# Designing a minibinder for a TraR/DksA family regulator

We start with a 65-residue helical minibinder that rests mainly on its second and fifth helices. Its target is a TraR/DksA family transcriptional regulator from Actinomycetota.

Target sequence: MKKAAPVKKAAHAKKRLAVREDESPWTPAEIAAVRKELEADVQRLQEEIAITEQDIAELIADSGDGAGDDQADAGSKTFEREHEMSLANNARDMLHQTEHALARIDNRTYGMCEICGKPVGKLRLQAFPRATMCLSCKEIEERRAY

Starting binder: DLFDFLARSDFADQLAVAVERQGEAFRRARELLERLFSSPEFRRYFRGTQNYRDAERIYRVAKAQ

Computed backbone of the complex, before any changes:
């Protein structure tokens, strides 16, 4: 005889942030410190993007027109514009990474490798709080890039 | 090319990996960071950027080792 009655789910245990076996558990103070670092980084990145966008606007204004004839402009102005645009793109990428890390703290997946699920490591996260891959997965990714 | 590398969003992760690996990689990463923070060009182009903040954080962790 098969039972088809629903099984009542147990209350969910509070999920703890991932640590390596040789590491102590994340304390509330350590989690708060990481969150504070990431929140400060968001503010810094927003300021960096704003400054860089203003610098790009000034370079466009210094070209003196909207006619589109700046293709023959001095090489130094073209280089400066491309450099500033690269900085802005980099800052936007880092902002997205930083916001992703904050979301992972909120949904309690922070510190878990996104590829294999193993812990990234507290030393690694203290040095680079945006990290999403453990050392092994990072090494595999780097070999494939070559 | 150095500025292109330093402007990348993942340069800091590569240095953080070197710190985690220890040994020769750690020593080379620490030497690179010392040269970067001594460089007027690095400070001129990157001060106020997240790249600079990332490098500071990694260097602080590396010195604590």

From the binder's second helix, D13, E20 and R21 pair with the target's R124 and K138, R20 and R124, and E139 and E142, respectively. On the fifth, binder Q50 hydrogen-bonds to target D41, R57 pairs with target E37 and D41, and V61 lies against target L123, Q126 and A127. Every structure here is a computed model, and every binding outcome is a prediction from such models rather than a measurement.

Each variant is compared with the working design, the best so far. Substitutions are always in the binder.

1. With A7->H, A16->G and T49->L, predicted affinity is much lower. H7 meets target L87 but gives up the backbone hydrogen bond to target N90, while L49 settles against target E48. G16 has no steady contact, and glycine may also loosen the second helix.

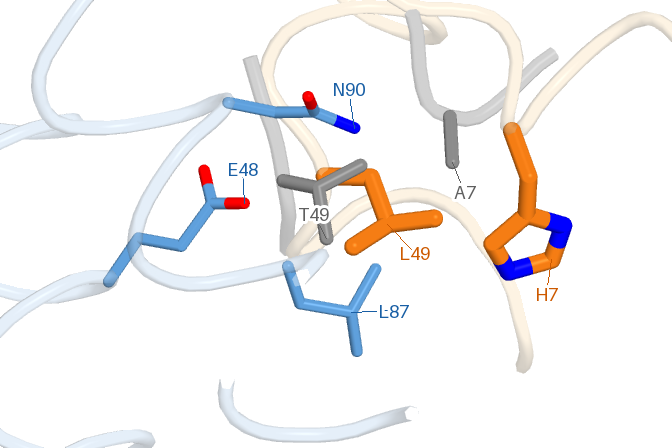
A7->H and T49->L near target E48, L87 and N90, with old side chains in gray, new ones in orange and target residues in blue. Dashes in these pictures mark polar contacts in a single prediction; the text goes by what most predictions agree on, which may be fewer bonds.

2. A12->K, R53->N and Q65->R give much lower predicted affinity, and no reliable pose emerges. The original residues touch target F128, R44 and L123, respectively. A long lysine may not fit where alanine meets the F128 ring.

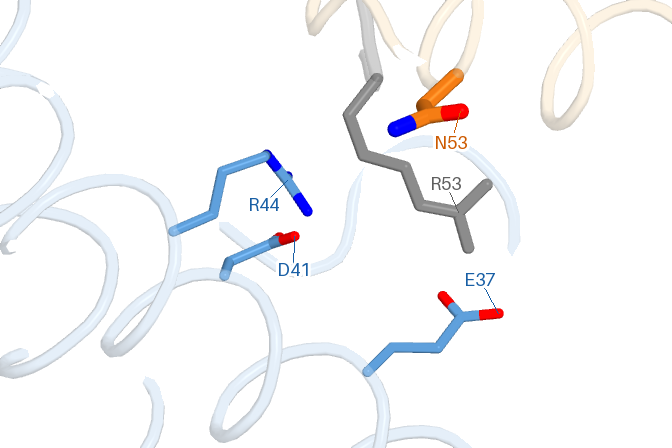
R53->N with target E37, D41 and R44.

3. For E20->D, Q50->R and R53->K, predicted affinity is far lower. R50 loses the hydrogen bond to target D41 and brings positive charge near target R130, a plausible penalty. D20 keeps its salt bridge to target R20 but not to R124, and K53 still leans on target R44.

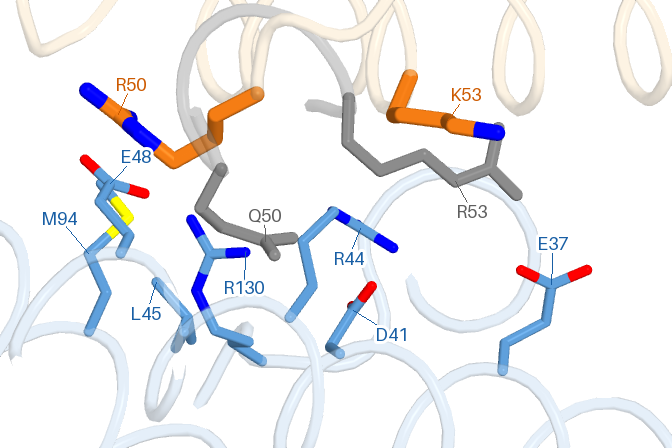
Q50->R and R53->K among target D41, R44, M94 and R130.

4. R8->N, D13->M and R21->Y lower the predicted affinity. M13 still touches target F128 and K138 but cannot form aspartate's salt bridges. Y21 offers target E139 only a hydrogen bond, and N8 stays marginal. Lost charge pairing is the likely cost.

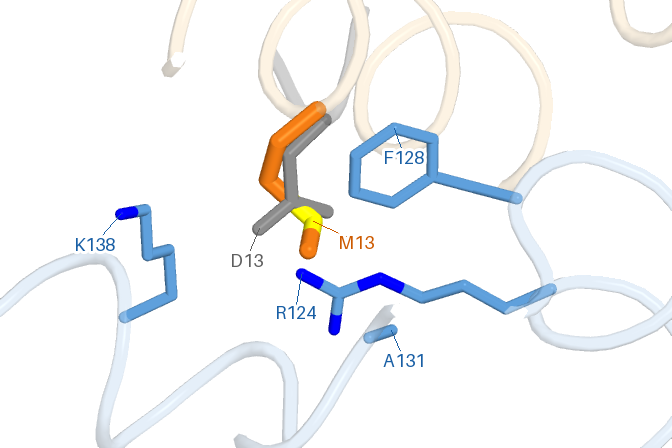
D13->M beside target R124, F128 and K138.

5. When A12->V, R53->L and V61->A come together, predicted affinity is much lower, with no dependable pose. Valine adds bulk at target F128, leucine removes a charge beside target R44, and alanine offers less surface to target L123 and Q126. Any could contribute.

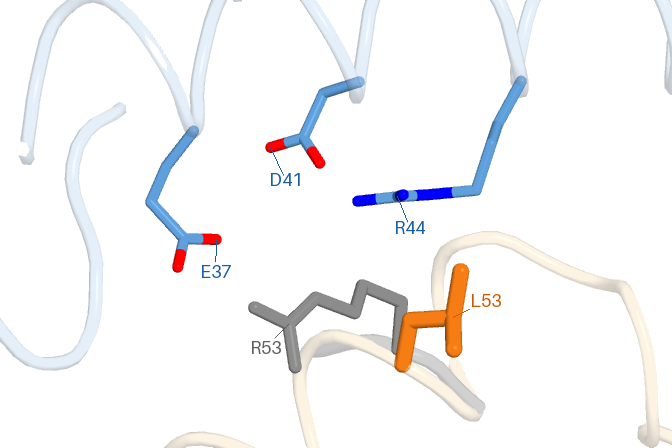
R53->L with target E37, D41 and R44.

6. Next come E20->D, Q50->E and Q65->R, and predicted affinity is lower. E50 gains a salt bridge to target R44, but loses the hydrogen bond to target D41 and sits near the like-charged target E48. A neutral amide may suit these mixed charges better. D20 again loses its pairing with target R124, while R65 stays against target L123.

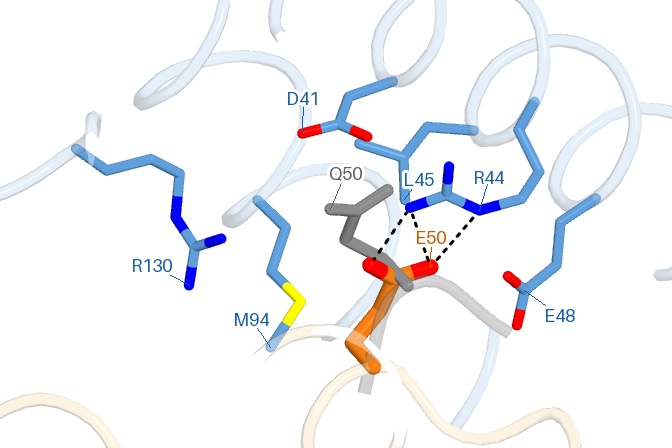
Q50->E among target D41, R44, L45 and E48.

7. A7->F, Q14->K and Q65->W also yield lower predicted affinity. F7 adds packing against target H83 and L87, W65 remains on target L123, and K14 only grazes target E142. These contacts do not readily explain the decline.

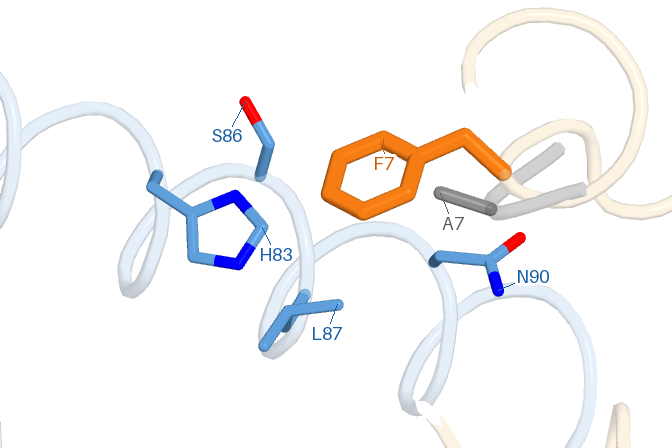
A7->F beside target H83, S86, L87 and N90.

8. With A7->V, R8->F, S9->P and D54->Q, predicted affinity falls sharply and the binder's placement is uncertain. The first three rework the stretch beside target N90. The last removes the charge that pairs with target R130, which may matter, though the effects cannot be separated.

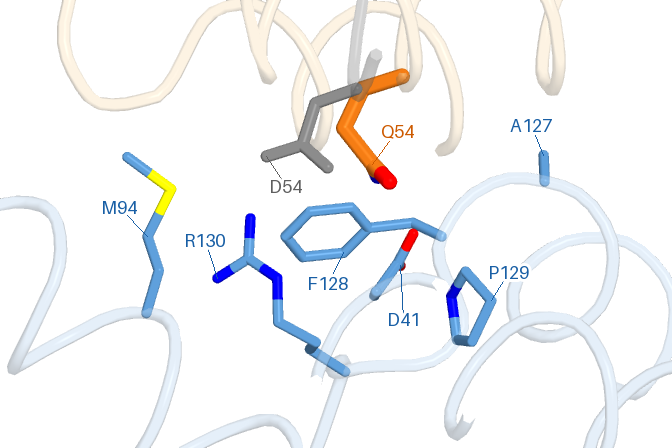
D54->Q near target D41, P129 and R130.

9. S9->P, V17->D and E20->D give higher predicted affinity. Where valine made only glancing contact, D17 forms salt bridges with target R124 and K138, so an acid seems to suit this basic patch. D20 keeps its pairing with target R20 and touches target L135. The backbone hydrogen bonds from binder positions 7 and 9 to target N90 disappear. This becomes the working design.

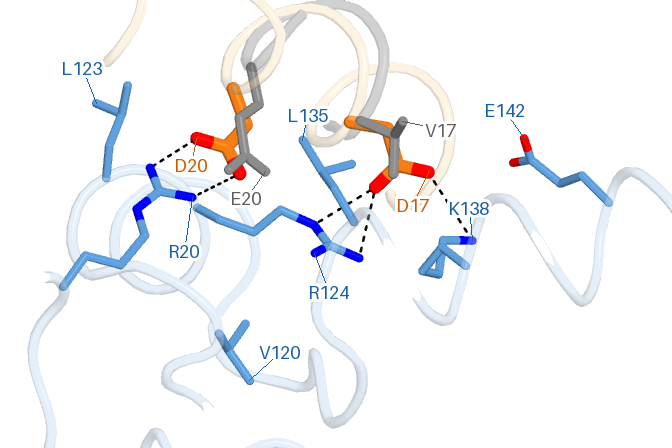
E20->D and V17->D among target R20, R124, L135 and K138.

10. After D17->E, D54->W and V61->L, predicted affinity is much lower, and no convincing pose is found. All three side chains grow, possibly crowding the interface, and tryptophan cannot replace the salt bridge to target R130.

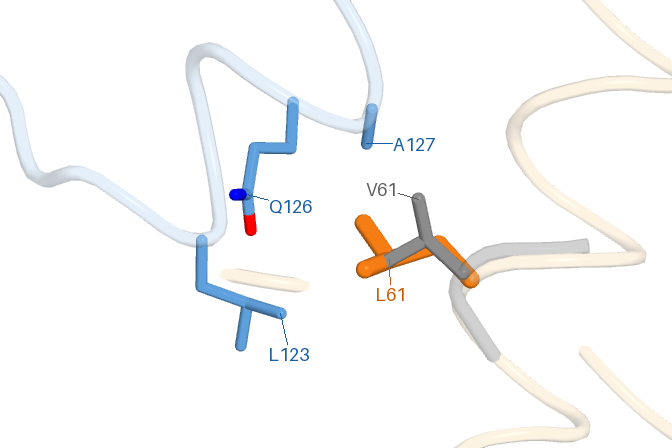
V61->L near target L123, Q126 and A127, with the variant laid onto the earlier design's pose.

11. V19->S, R21->V and Q50->V leave predicted affinity far lower, again without a trustworthy pose. Serine offers less nonpolar surface to target L123. The valines can supply neither the salt bridge to target E139 nor the hydrogen bond to target D41, so lost polar contacts may be responsible.

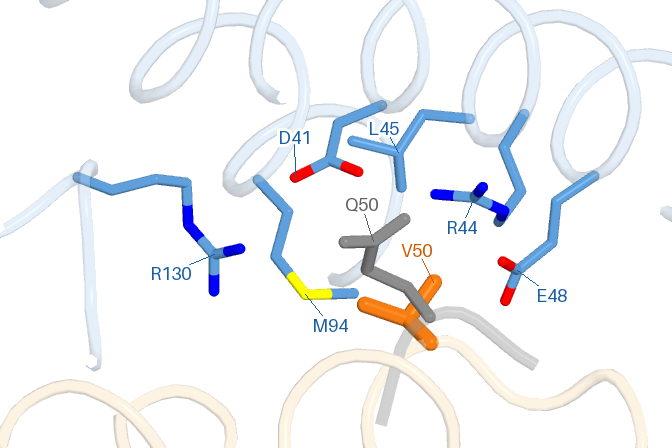
Q50->V near target D41, L45 and M94, with the variant laid onto the earlier design's pose.

12. For P9->S, Q50->Y and V61->K, predicted affinity is much lower and the pose is unresolved. S9 merely restores the starting residue. Likelier causes are a bulky ring between target L45 and M94, or a charge against target L123 and A127.

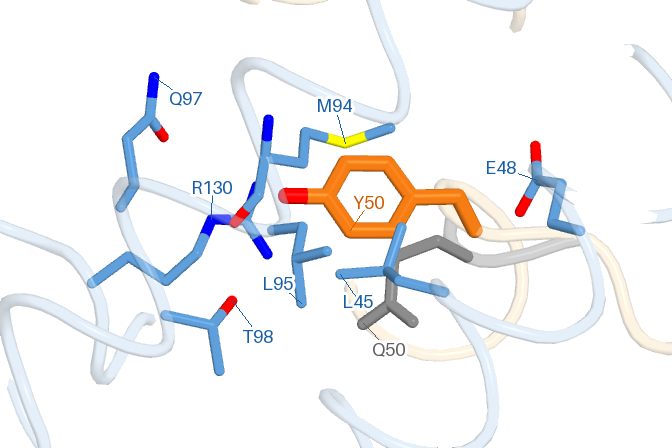
Q50->Y near target L45, M94 and Q97, with the variant laid onto the earlier design's pose.

13. With A12->S, D17->S and N51->K, predicted affinity is about the same. S12 still fits against target F128, and K51 stays peripheral. S17 exchanges its salt bridges for a hydrogen bond to target R124, while binder Q14 gains one to target E142. A charge at 17 thus seems dispensable here. The working design stays as it is.

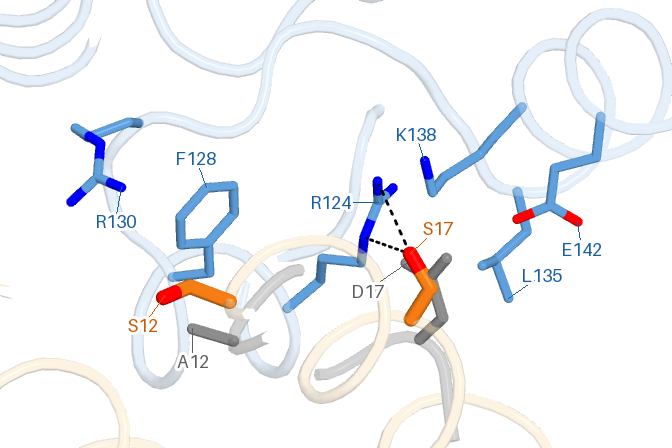
D17->S and A12->S beside target R124, F128 and K138.

14. A12->E, D13->N, R21->E and R53->Y produce much lower predicted affinity. The binder shifts, and although E12 pairs with target R130, N13 and D17 form no salt bridges with target R124 or K138. E21 loses contact, perhaps repelled by target E139, and Y53 gives up arginine's pairing with target E37.

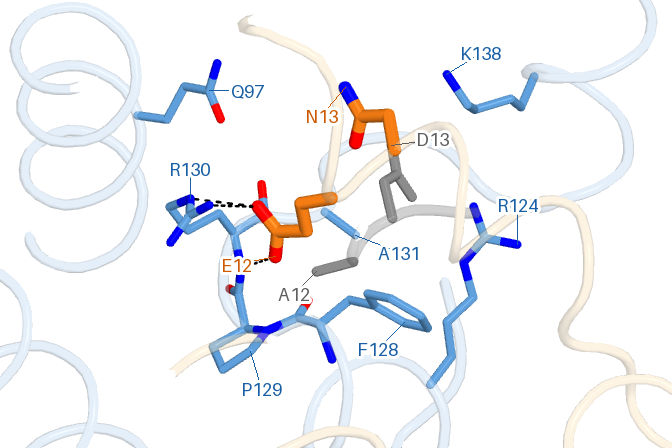
D13->N and A12->E near target R124, F128, R130 and K138.

15. With A7->Y and Y45->L, predicted affinity is higher. Neither position has a steady contact beforehand. Now Y7 hydrogen-bonds to target H83, lies against target H83 and S86, and recovers the backbone bond to target N90. L45 also engages target H83, and binder F46 and T49 reach target L87. The pair appears to widen the interface, and both are carried forward.

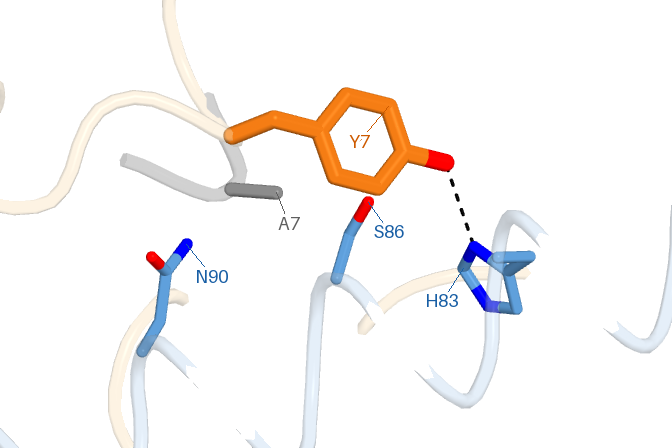
A7->Y beside target H83, S86 and N90, with the old binder laid onto the new pose.

16. D1->A and R57->L bring lower predicted affinity. Position 1 has no steady contact either way. L57 preserves the packing against target A127 and P129 but loses the salt bridges to target E37 and D41, which points to the value of arginine's charge.

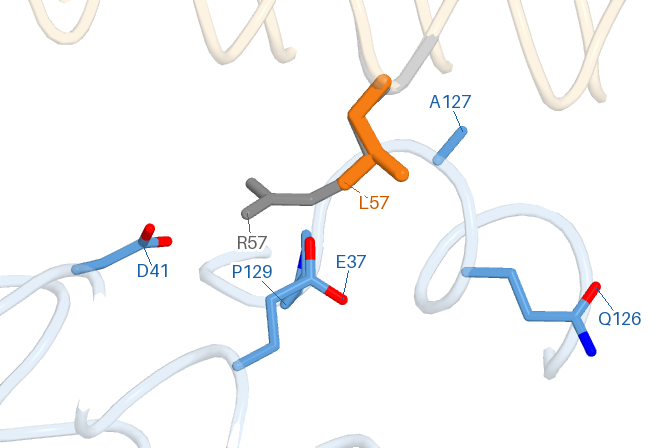
R57->L among target E37, D41, A127 and P129.

17. Given R21->Q, R53->Q and V61->A, predicted affinity is far lower. Q21 lets go of target L135 and E139, and A61 reaches only target A127. Q53 hydrogen-bonds to target R44 but loses the salt bridge to target E37. Relieving the like-charge contact with R44 apparently does not offset these losses.

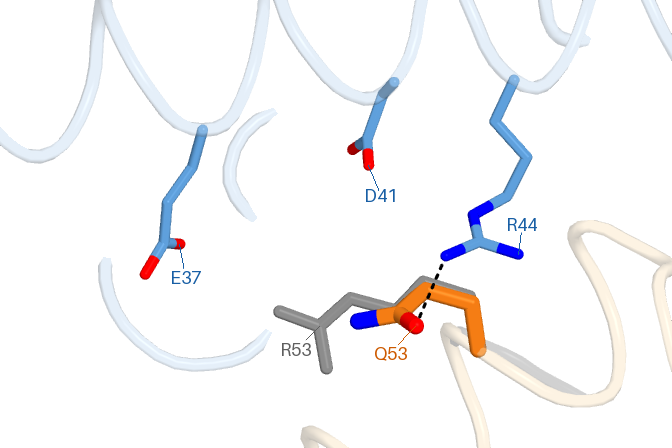
R53->Q with target E37, D41 and R44.

18. L33->S and I58->V give much lower predicted affinity. V58 touches target A127 just as isoleucine does, and position 33 has no steady target contact. The interface offers little explanation, but serine may weaken the binder's own hydrophobic packing.

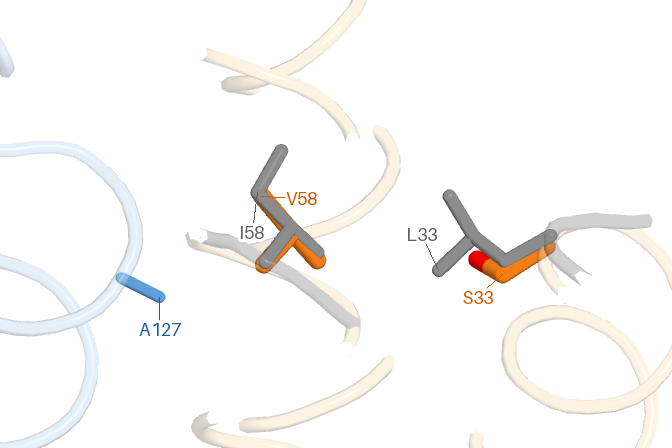
I58->V and L33->S, with target A127.

19. With F37->L, N51->G, Y52->Q and I58->V, predicted affinity is higher. V58 stays on target A127, G51 only brushes target M94, and L37 and Q52 have no steady contact. Elsewhere, binder P9 settles against target N90, D93 and M94, while D17 loses its pairing with target K138. Similar P9 packing appears in variant 18, so it cannot alone explain the gain. All four substitutions are kept.

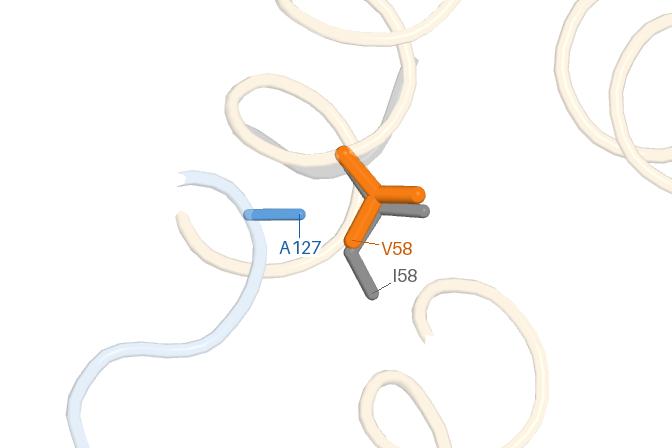
I58->V beside target A127.

Variant 19 is the best design overall, combining the substitutions of variants 9, 15 and 19. Its modeled interface is confident, and its predicted affinity is much higher than that of the starting design.

Final binder: DLFDFLYRPDFADQLADAVDRQGEAFRRARELLERLLSSPEFRRLFRGTQGQRDAERVYRVAKAQ

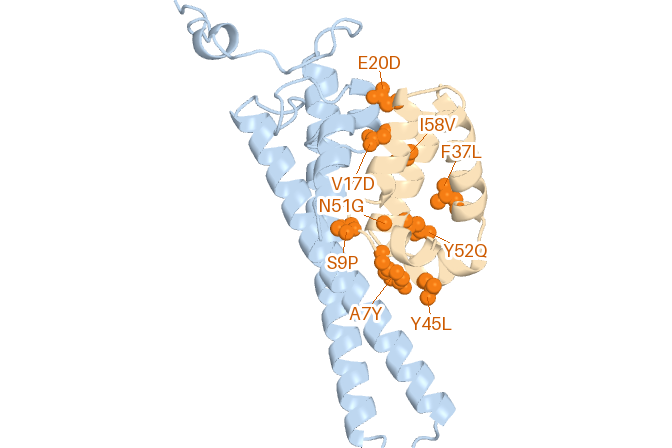
The final complex, with the target in pale blue, the binder in pale orange and side chains that differ from the start as orange spheres.

So what does this target want? Because substitutions always come in groups, preferences at single positions are inferences. On the binder's second helix, the predictions favor a small residue at 12 against target F128, acids at 13 and 20 facing target R124, K138 and R20, and arginine at 21 near target L135 and E139. Position 17 accommodates aspartate or serine.

On the fifth helix, they favor glutamine at 50 for target D41, aspartate at 54 for target R130, arginines at 53 and 57 near target E37 and D41, and valine at 61 against target L123, Q126 and A127. Tyrosine at 7 together with leucine at 45 extends the interface to target H83.

The predictions argue against neutralizing the charges at binder positions 13, 21, 53, 54 and 57, adding bulk at 12, and replacing Q50 or V61. They also suggest caution with a polar residue at 33, even though that position lies outside the interface.